Designing a minibinder against a TIGR04255 family protein

The target is a TIGR04255 family protein from Actinomycetes.

Target sequence: MTTDLHRFGDAGPAFASPSQRSLDYYLILSEPGRAPSSAKVDGILVEEFEFAEDSSTIALRGAGWTAGEWWDATSFSRRLRTEEELRRRLVTARRDRVEHVYRRFGTGELPAETTLRSYFGVGDSSVFSPPLRLGLAEAGDGFDETRVYRILFTNDLSRDGLAALLDGWRMTVAEDVSRPATRVVGSARLRVADDLFTWDLRRVGPGVAWAVDLTANLAVAGAGERVGPLLRVLTAAARDQGLIPVTIDRFS

Starting binder: MSERERNRRMGELGEDLHDLLGELVQAGEITRDSAIRIILAFLQAARYDLPDEVRAFLEEQIREAMAE

Modelled complex:
Amino acid sequence: MTTDLHRFGDAGPAFASPSQRSLDYYLILSEPGRAPSSAKVDGILVEEFEFAEDSSTIALRGAGWTAGEWWDATSFSRRLRTEEELRRRLVTARRDRVEHVYRRFGTGELPAETTLRSYFGVGDSSVFSPPLRLGLAEAGDGFDETRVYRILFTNDLSRDGLAALLDGWRMTVAEDVSRPATRVVGSARLRVADDLFTWDLRRVGPGVAWAVDLTANLAVAGAGERVGPLLRVLTAAARDQGLIPVTIDRFS
Amino acid sequence: MSERERNRRMGELGEDLHDLLGELVQAGEITRDSAIRIILAFLQAARYDLPDEVRAFLEEQIREAMAE
Repeated sequence: MTTDLHRFGDAGPAFASPSQRSLDYYLILSEPGRAPSSAKVDGILVEEFEFAEDSSTIALRGAGWTAGEWWDATSFSRRLRTEEELRRRLVTARRDRVEHVYRRFGTGELPAETTLRSYFGVGDSSVFSPPLRLGLAEAGDGFDETRVYRILFTNDLSRDGLAALLDGWRMTVAEDVSRPATRVVGSARLRVADDLFTWDLRRVGPGVAWAVDLTANLAVAGAGERVGPLLRVLTAAARDQGLIPVTIDRFS
Repeated sequence: MSERERNRRMGELGEDLHDLLGELVQAGEITRDSAIRIILAFLQAARYDLPDEVRAFLEEQIREAMAE
């Protein structure tokens, strides 16, 4: 593939500093809907994933705001991943839109992210376990290590959302993309120095879930510092199209 | 059985499970949310290295369900 990888748009690999991560924001609607106005917003949900050293997710923490007060939303965040009726009330939003909505509640300015993080409950202590190893990955010629990750999402992609990801990632579209049983709908690749990253946009069980499977081929074993930032950029792009990330697991 | 082979078989088991859940959701036998819960439970169980007997049992049950 002779794809010009620097032509990825906003969904392309993050070359910005990965040292600071913003929180993930959602608006909580009064009623399920697609295009809510701020007048129909009941609240705000703010979330942050906690990552292991290998960039897989180990926890999700959150804070919600409704009825004039902040509360520990960690349980709510877990539930919405498997409860469609809760999920239908959520709309992904950028911080600046959330600031606008928050002002309309008349409670002042939306707190800084450091303050918002203080509203997360006492989180679970970090629990380290071996990476989840559910497959076989062999380092290809010229690489010392290959890792495979899955970003699992809930929610659906609209036709426009699917097209936006395929275009933004400049994916090679699968020959059978129109068939409901087609698992992999698109593939992309990115070479950074001596490392090669490829990812697939795919279905996990027809009609169940969407996923992005990232294969990281590392020239030097253990030198995976670009993996986390790339996973986060891919996750953010999918979030922008209405998917809600559930986990990032390392399969090899 | 080697760790490498065990990991390969767990991965295949996971993919077979996903396919079965997809068929059940398409048939209206379970909800999509229930399928996602089962996927998450499998990943949690697999993280702690299922006993060989449990894995073999799951493999057999899924294979039998898929043959129907």

Nothing here is measured: the structures and the effects on binding all come from computational prediction.

The first candidate changes L to T at position 40, in the binder's second helix, where leucine rests against target V246. Predicted binding suffers a large loss, and no reliable complex emerges. Threonine is probably too short and polar for this greasy spot. The starting design remains the parent.

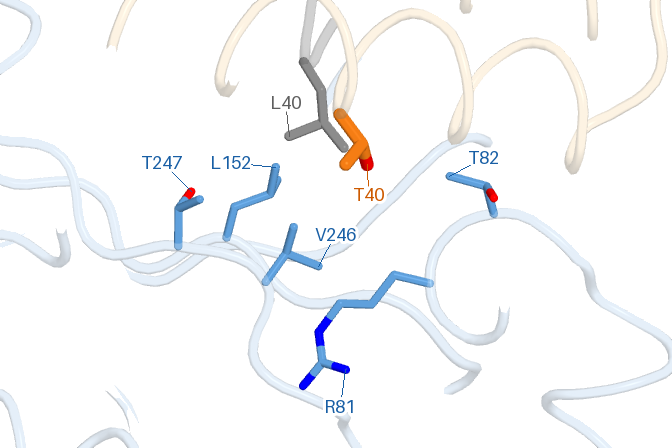
L to T at position 40 near target L152 and V246, with the old side chain gray, the new one orange and target residues blue. Dashes in these pictures mark polar contacts in a single prediction; the text follows the consensus of the predictions, so the two can differ.

Next is H to F at position 18, in the first helix, where histidine lies against target V204. Introduced into the parent, it produces a predicted gain in binding. Phenylalanine keeps that contact, and its nonpolar ring likely suits the valine better. This becomes the parent.

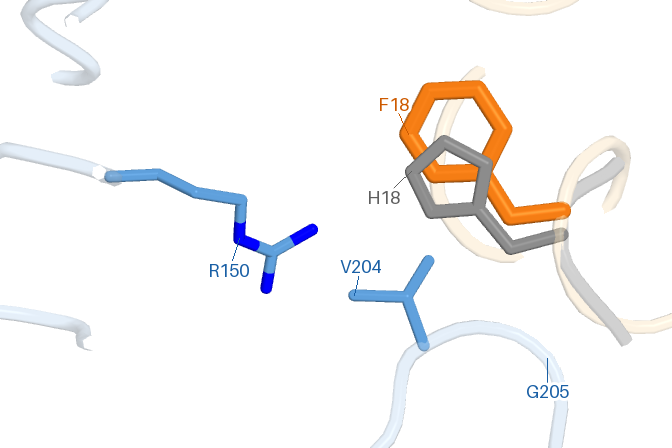
H to F at position 18, with target R150, V204 and G205.

Another candidate pairs D to N at position 33 with L to P at position 40. Binder D33 forms a salt bridge with target R87 and a hydrogen bond to the E84 backbone, while L40 touches target V246. The predicted effect is much weaker binding. N33 retains only a hydrogen bond to R87, and P40 shifts to target L152 and T247. Either the lost charge or a proline-distorted helix could be responsible.

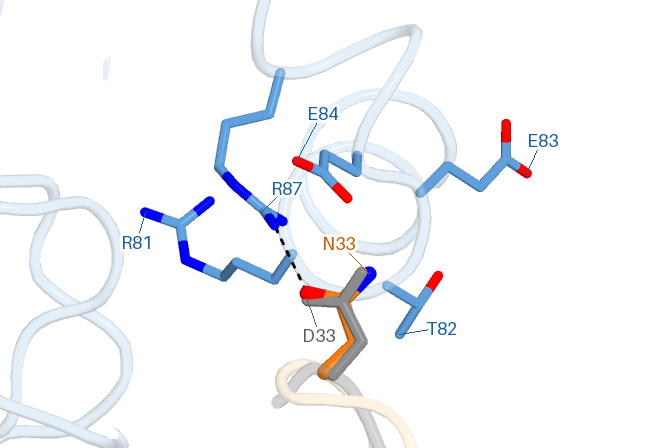
D to N at position 33, with target T82, E84 and R87.

L to Y at position 21 comes with V to E at position 25. Both original first-helix residues graze target V208. For the modelled complex the consequence is a large loss, with no dependable placement of the binder. Added bulk or charge beside the valine may be at fault.

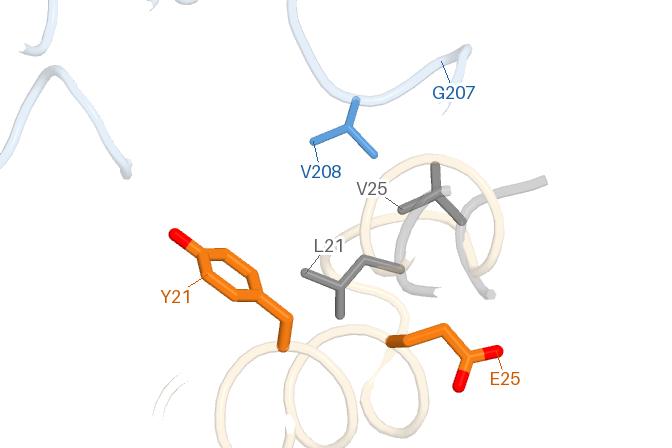
L to Y at position 21 and V to E at position 25, overlaid on the parent's pose near target G207 and V208.

R to E at position 4 accompanies L to M at position 40. Binder R4 touches target L136 and pairs with E138, and L40 meets target V246. Together the changes produce a steep drop in predicted binding. M40 still reaches V246 and E4 still touches L136, but the salt bridge is gone. Charge reversal near E138 is a plausible cause, though methionine may contribute.

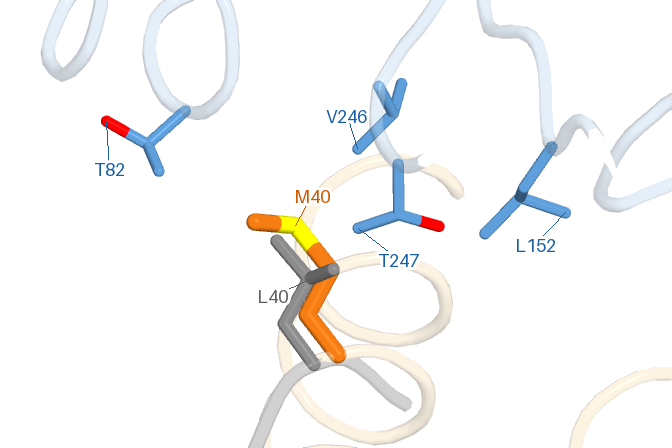
L to M at position 40, with target L152, V246 and T247.

A to V at position 35 enlarges a second-helix residue that sits against target V208. Binding is expected to weaken. Valine keeps the contact, but binder N7 and R37 lose hydrogen bonds to the backbone of target G135 and T82. The branched side chain may nudge the binder out of position.

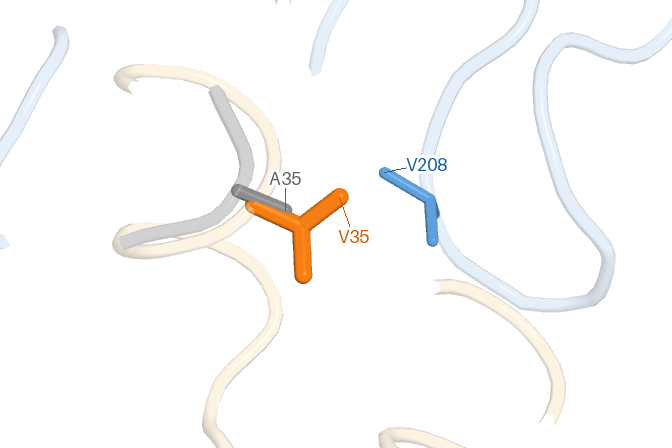
A to V at position 35, with target V208.

R to T at position 32 is combined with L to Y at position 40. Binder R32 pairs with target D156 and hydrogen bonds to the N155 and V208 backbone, while L40 contacts target V246. The predicted consequence is a large loss, without a credible complex. Threonine may lack the reach, or tyrosine the room.

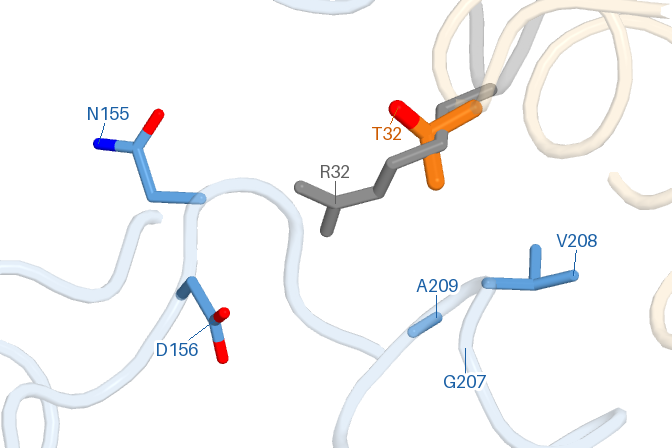
R to T at position 32, with target N155, D156 and V208.

R to M at position 47 replaces a second-helix arginine that pairs with target D249, touches L132 and hydrogen bonds to the P130 backbone. In the parent, this produces a large predicted loss. Methionine lies along target S129, P130 and L132 but makes neither polar interaction, suggesting that nonpolar contact cannot replace them.

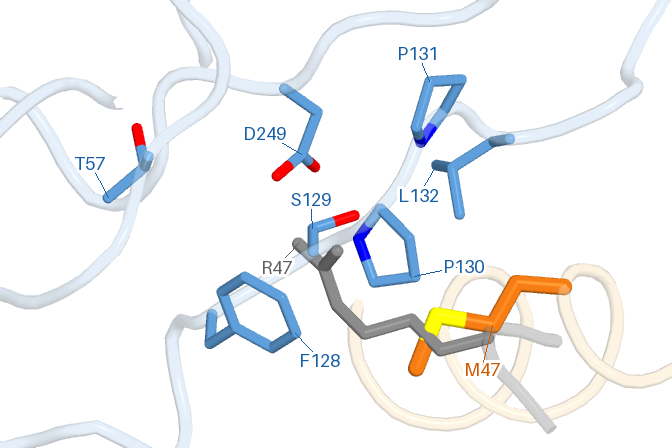
R to M at position 47, with target P130, L132 and D249.

D to R at position 33 is tried with A to M at position 35. Binder D33 pairs with target R87, and A35 touches target V208. The expected effect is far weaker binding, and the model finds no convincing arrangement. Arginine could repel R87, and methionine could crowd V208.

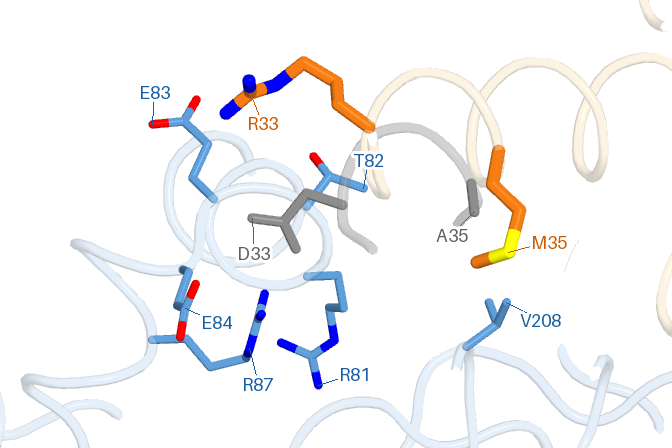
D to R at position 33 and A to M at position 35, overlaid on the parent's pose near target R87 and V208.

L to F at position 21 alters a binder leucine that only brushes target V208. The computed result is a large loss of binding. Phenylalanine makes the same marginal contact, so the interface offers no explanation. An aromatic ring here may disturb the binder's own fold.

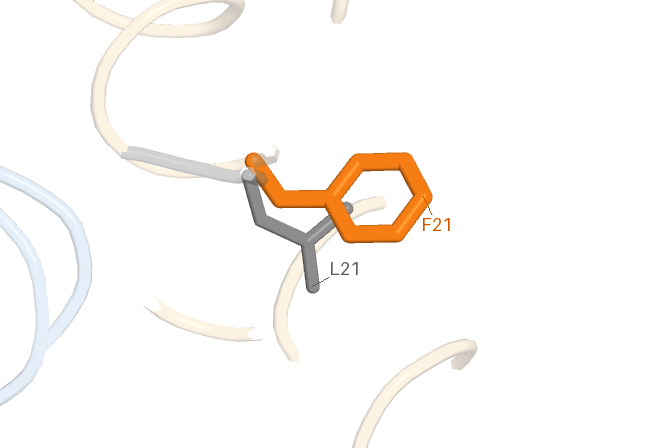
L to F at position 21, with no target residue near enough to draw.

R to Q at position 32 comes with I to F at position 36. Binder R32 pairs with target D156 and bonds to nearby backbone, while I36 skims target R81, T82, T154 and V208. The pair produces a predicted gain. Q32 gives up the salt bridge but hydrogen bonds to the target's G207 and V208 backbone, and F36 settles against target L152, T154, V208, A209 and V246. Filling this largely nonpolar patch plausibly helps, although neither change is tested alone. Both carry forward.

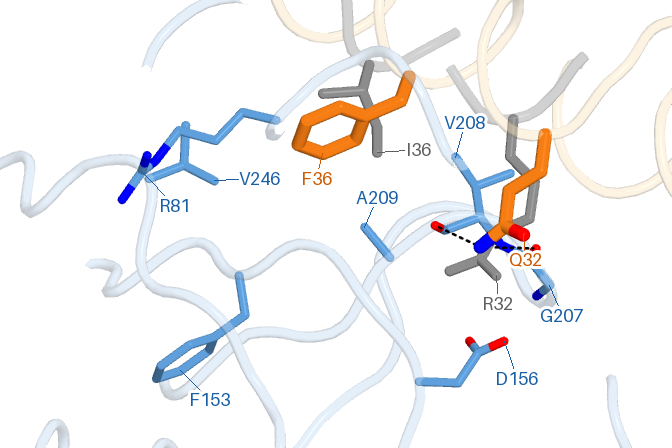
I to F at position 36 and R to Q at position 32, with target D156, V208, A209 and V246.

E to V at position 15 is paired with Q to V at position 44. Binder E15, in the first helix, forms salt bridges with target R150, R183 and R202. Q44, in the second, hydrogen bonds to the target's S126 backbone. Binding is expected to become much weaker, and no trustworthy complex forms. Leaving the arginine cluster without this acid is a likely, but unisolated, cause.

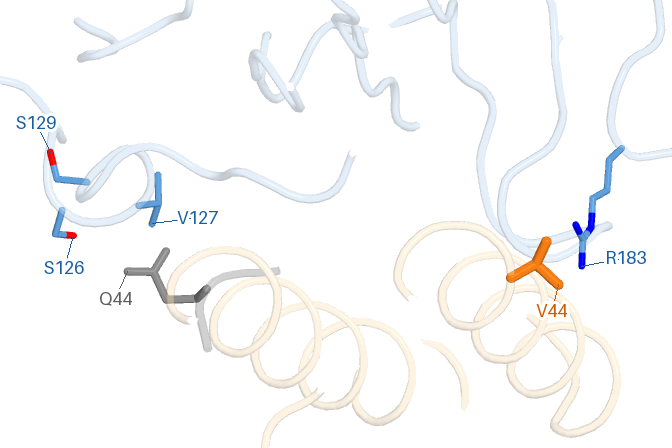
Q to V at position 44, overlaid on the parent's pose near target S126 and V127.

Q to Y at position 32 accompanies A to M at position 46. Binder Q32 bonds to the backbone of target G207 and V208, and second-helix A46 lies just within reach of target L132 and L134. The predicted consequence is a large loss. Y32 adds bonds to target T154 and N155, and M46 presses on both leucines, but binder M10 loses target L134 and binder R47 its bond to target P130. The larger side chains may displace useful contacts.

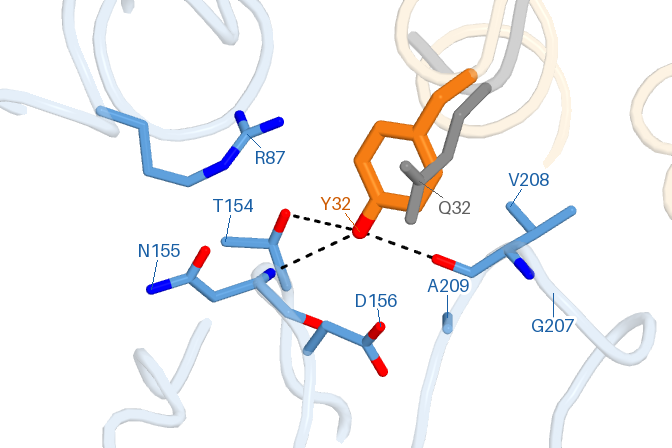
Q to Y at position 32, with target T154, N155 and V208.

A to D at position 35 joins L to I at position 43. These second-helix residues touch target V208 and L132, respectively. The changes produce a severe predicted loss, leaving the binder's placement uncertain. A charge against V208 is probably costly, and isoleucine's branching may also fit poorly.

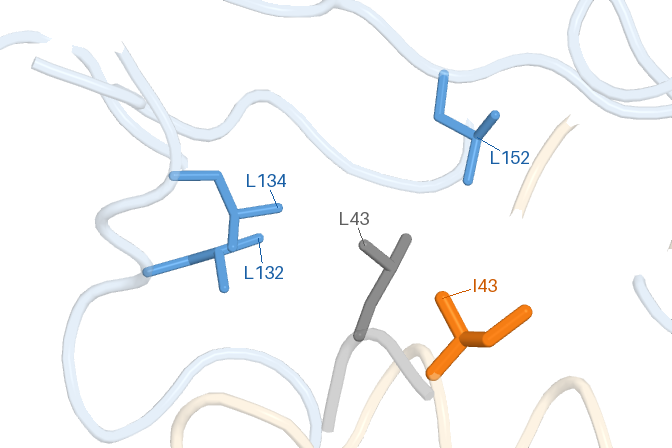
L to I at position 43, overlaid on the parent's pose near target L132, L134 and L152.

L to R at position 43 replaces the same binder leucine against target L132. The predicted effect is weaker binding. Arginine reaches target T247 and pairs with D249 but leaves L132, and in this setting the salt bridge apparently does not compensate.

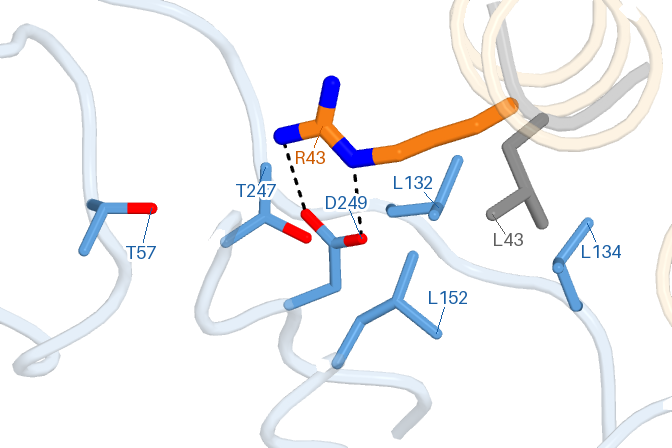
L to R at position 43, with target L132, T247 and D249.

L to Q at position 50 affects a binder loop residue with no lasting target contact. The modelled consequence is a gain in binding. Glutamine makes no steady contact either, so any benefit is presumably indirect. Elsewhere, binder R4 and F42 now touch target L136 and L134, respectively. This becomes the parent.

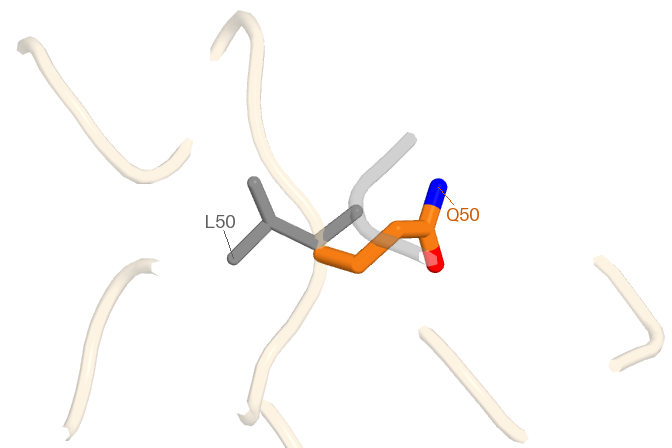
L to Q at position 50, with no target residue near enough to draw.

L to R at position 43 returns alongside Q to E at position 44. Binder L43 rests on target L132, and Q44 grazes target S126 and V127. In this parent, the pair produces a predicted gain and is kept. R43 now holds L132 while also reaching target T247 and D249, and E44 has no persistent target contact. Retaining L132 may explain the difference from the earlier arginine candidate, and E44, Q50 or both could enable it.

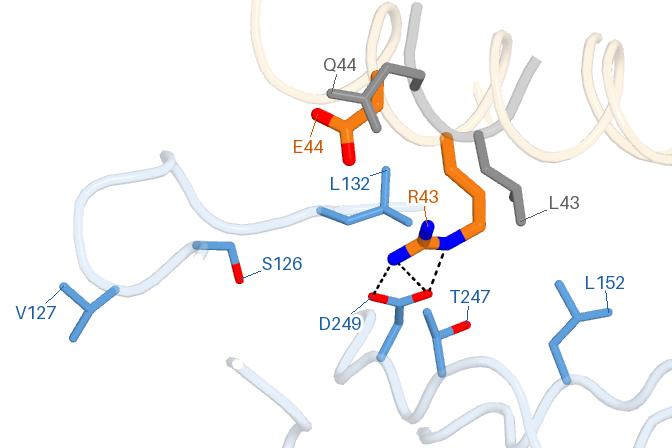
L to R at position 43 and Q to E at position 44, with target L132, T247 and D249.

That candidate is the best overall and is predicted to bind far better than the start. It carries F18, Q32, F36, R43, E44 and Q50.

Final binder: MSERERNRRMGELGEDLFDLLGELVQAGEITQDSAFRIILAFREAARYDQPDEVRAFLEEQIREAMAE

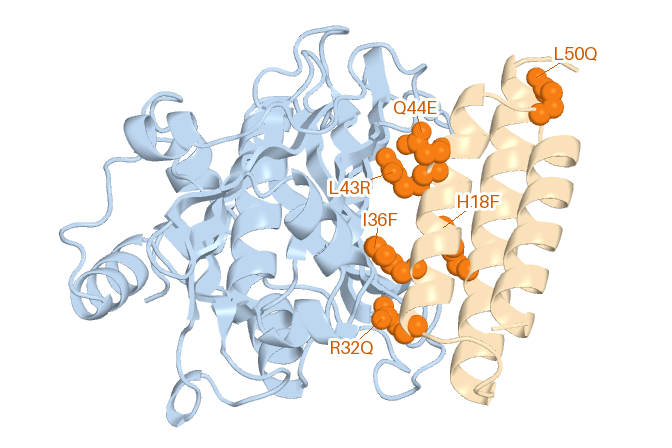
The final complex, with the target pale blue, the binder pale orange and the changed side chains as orange spheres.

The predictions favor nonpolar binder side chains against the target's hydrophobic surface: F18 on V204, a small A35 against V208, and F36, introduced together with Q32, among L152, A209 and V246. They also favor matched charges, most clearly binder R47 at target D249. Candidates that remove binder E15 from the arginine cluster, D33 from target R87 or R4 from target E138 also fare poorly, though each includes another change. Binder R43 is favored only in the setting with E44 and Q50, where it keeps target L132. The predictions argue against replacing binder L40, putting aromatic rings at position 21, enlarging position 35, or adding bulk that displaces existing contacts.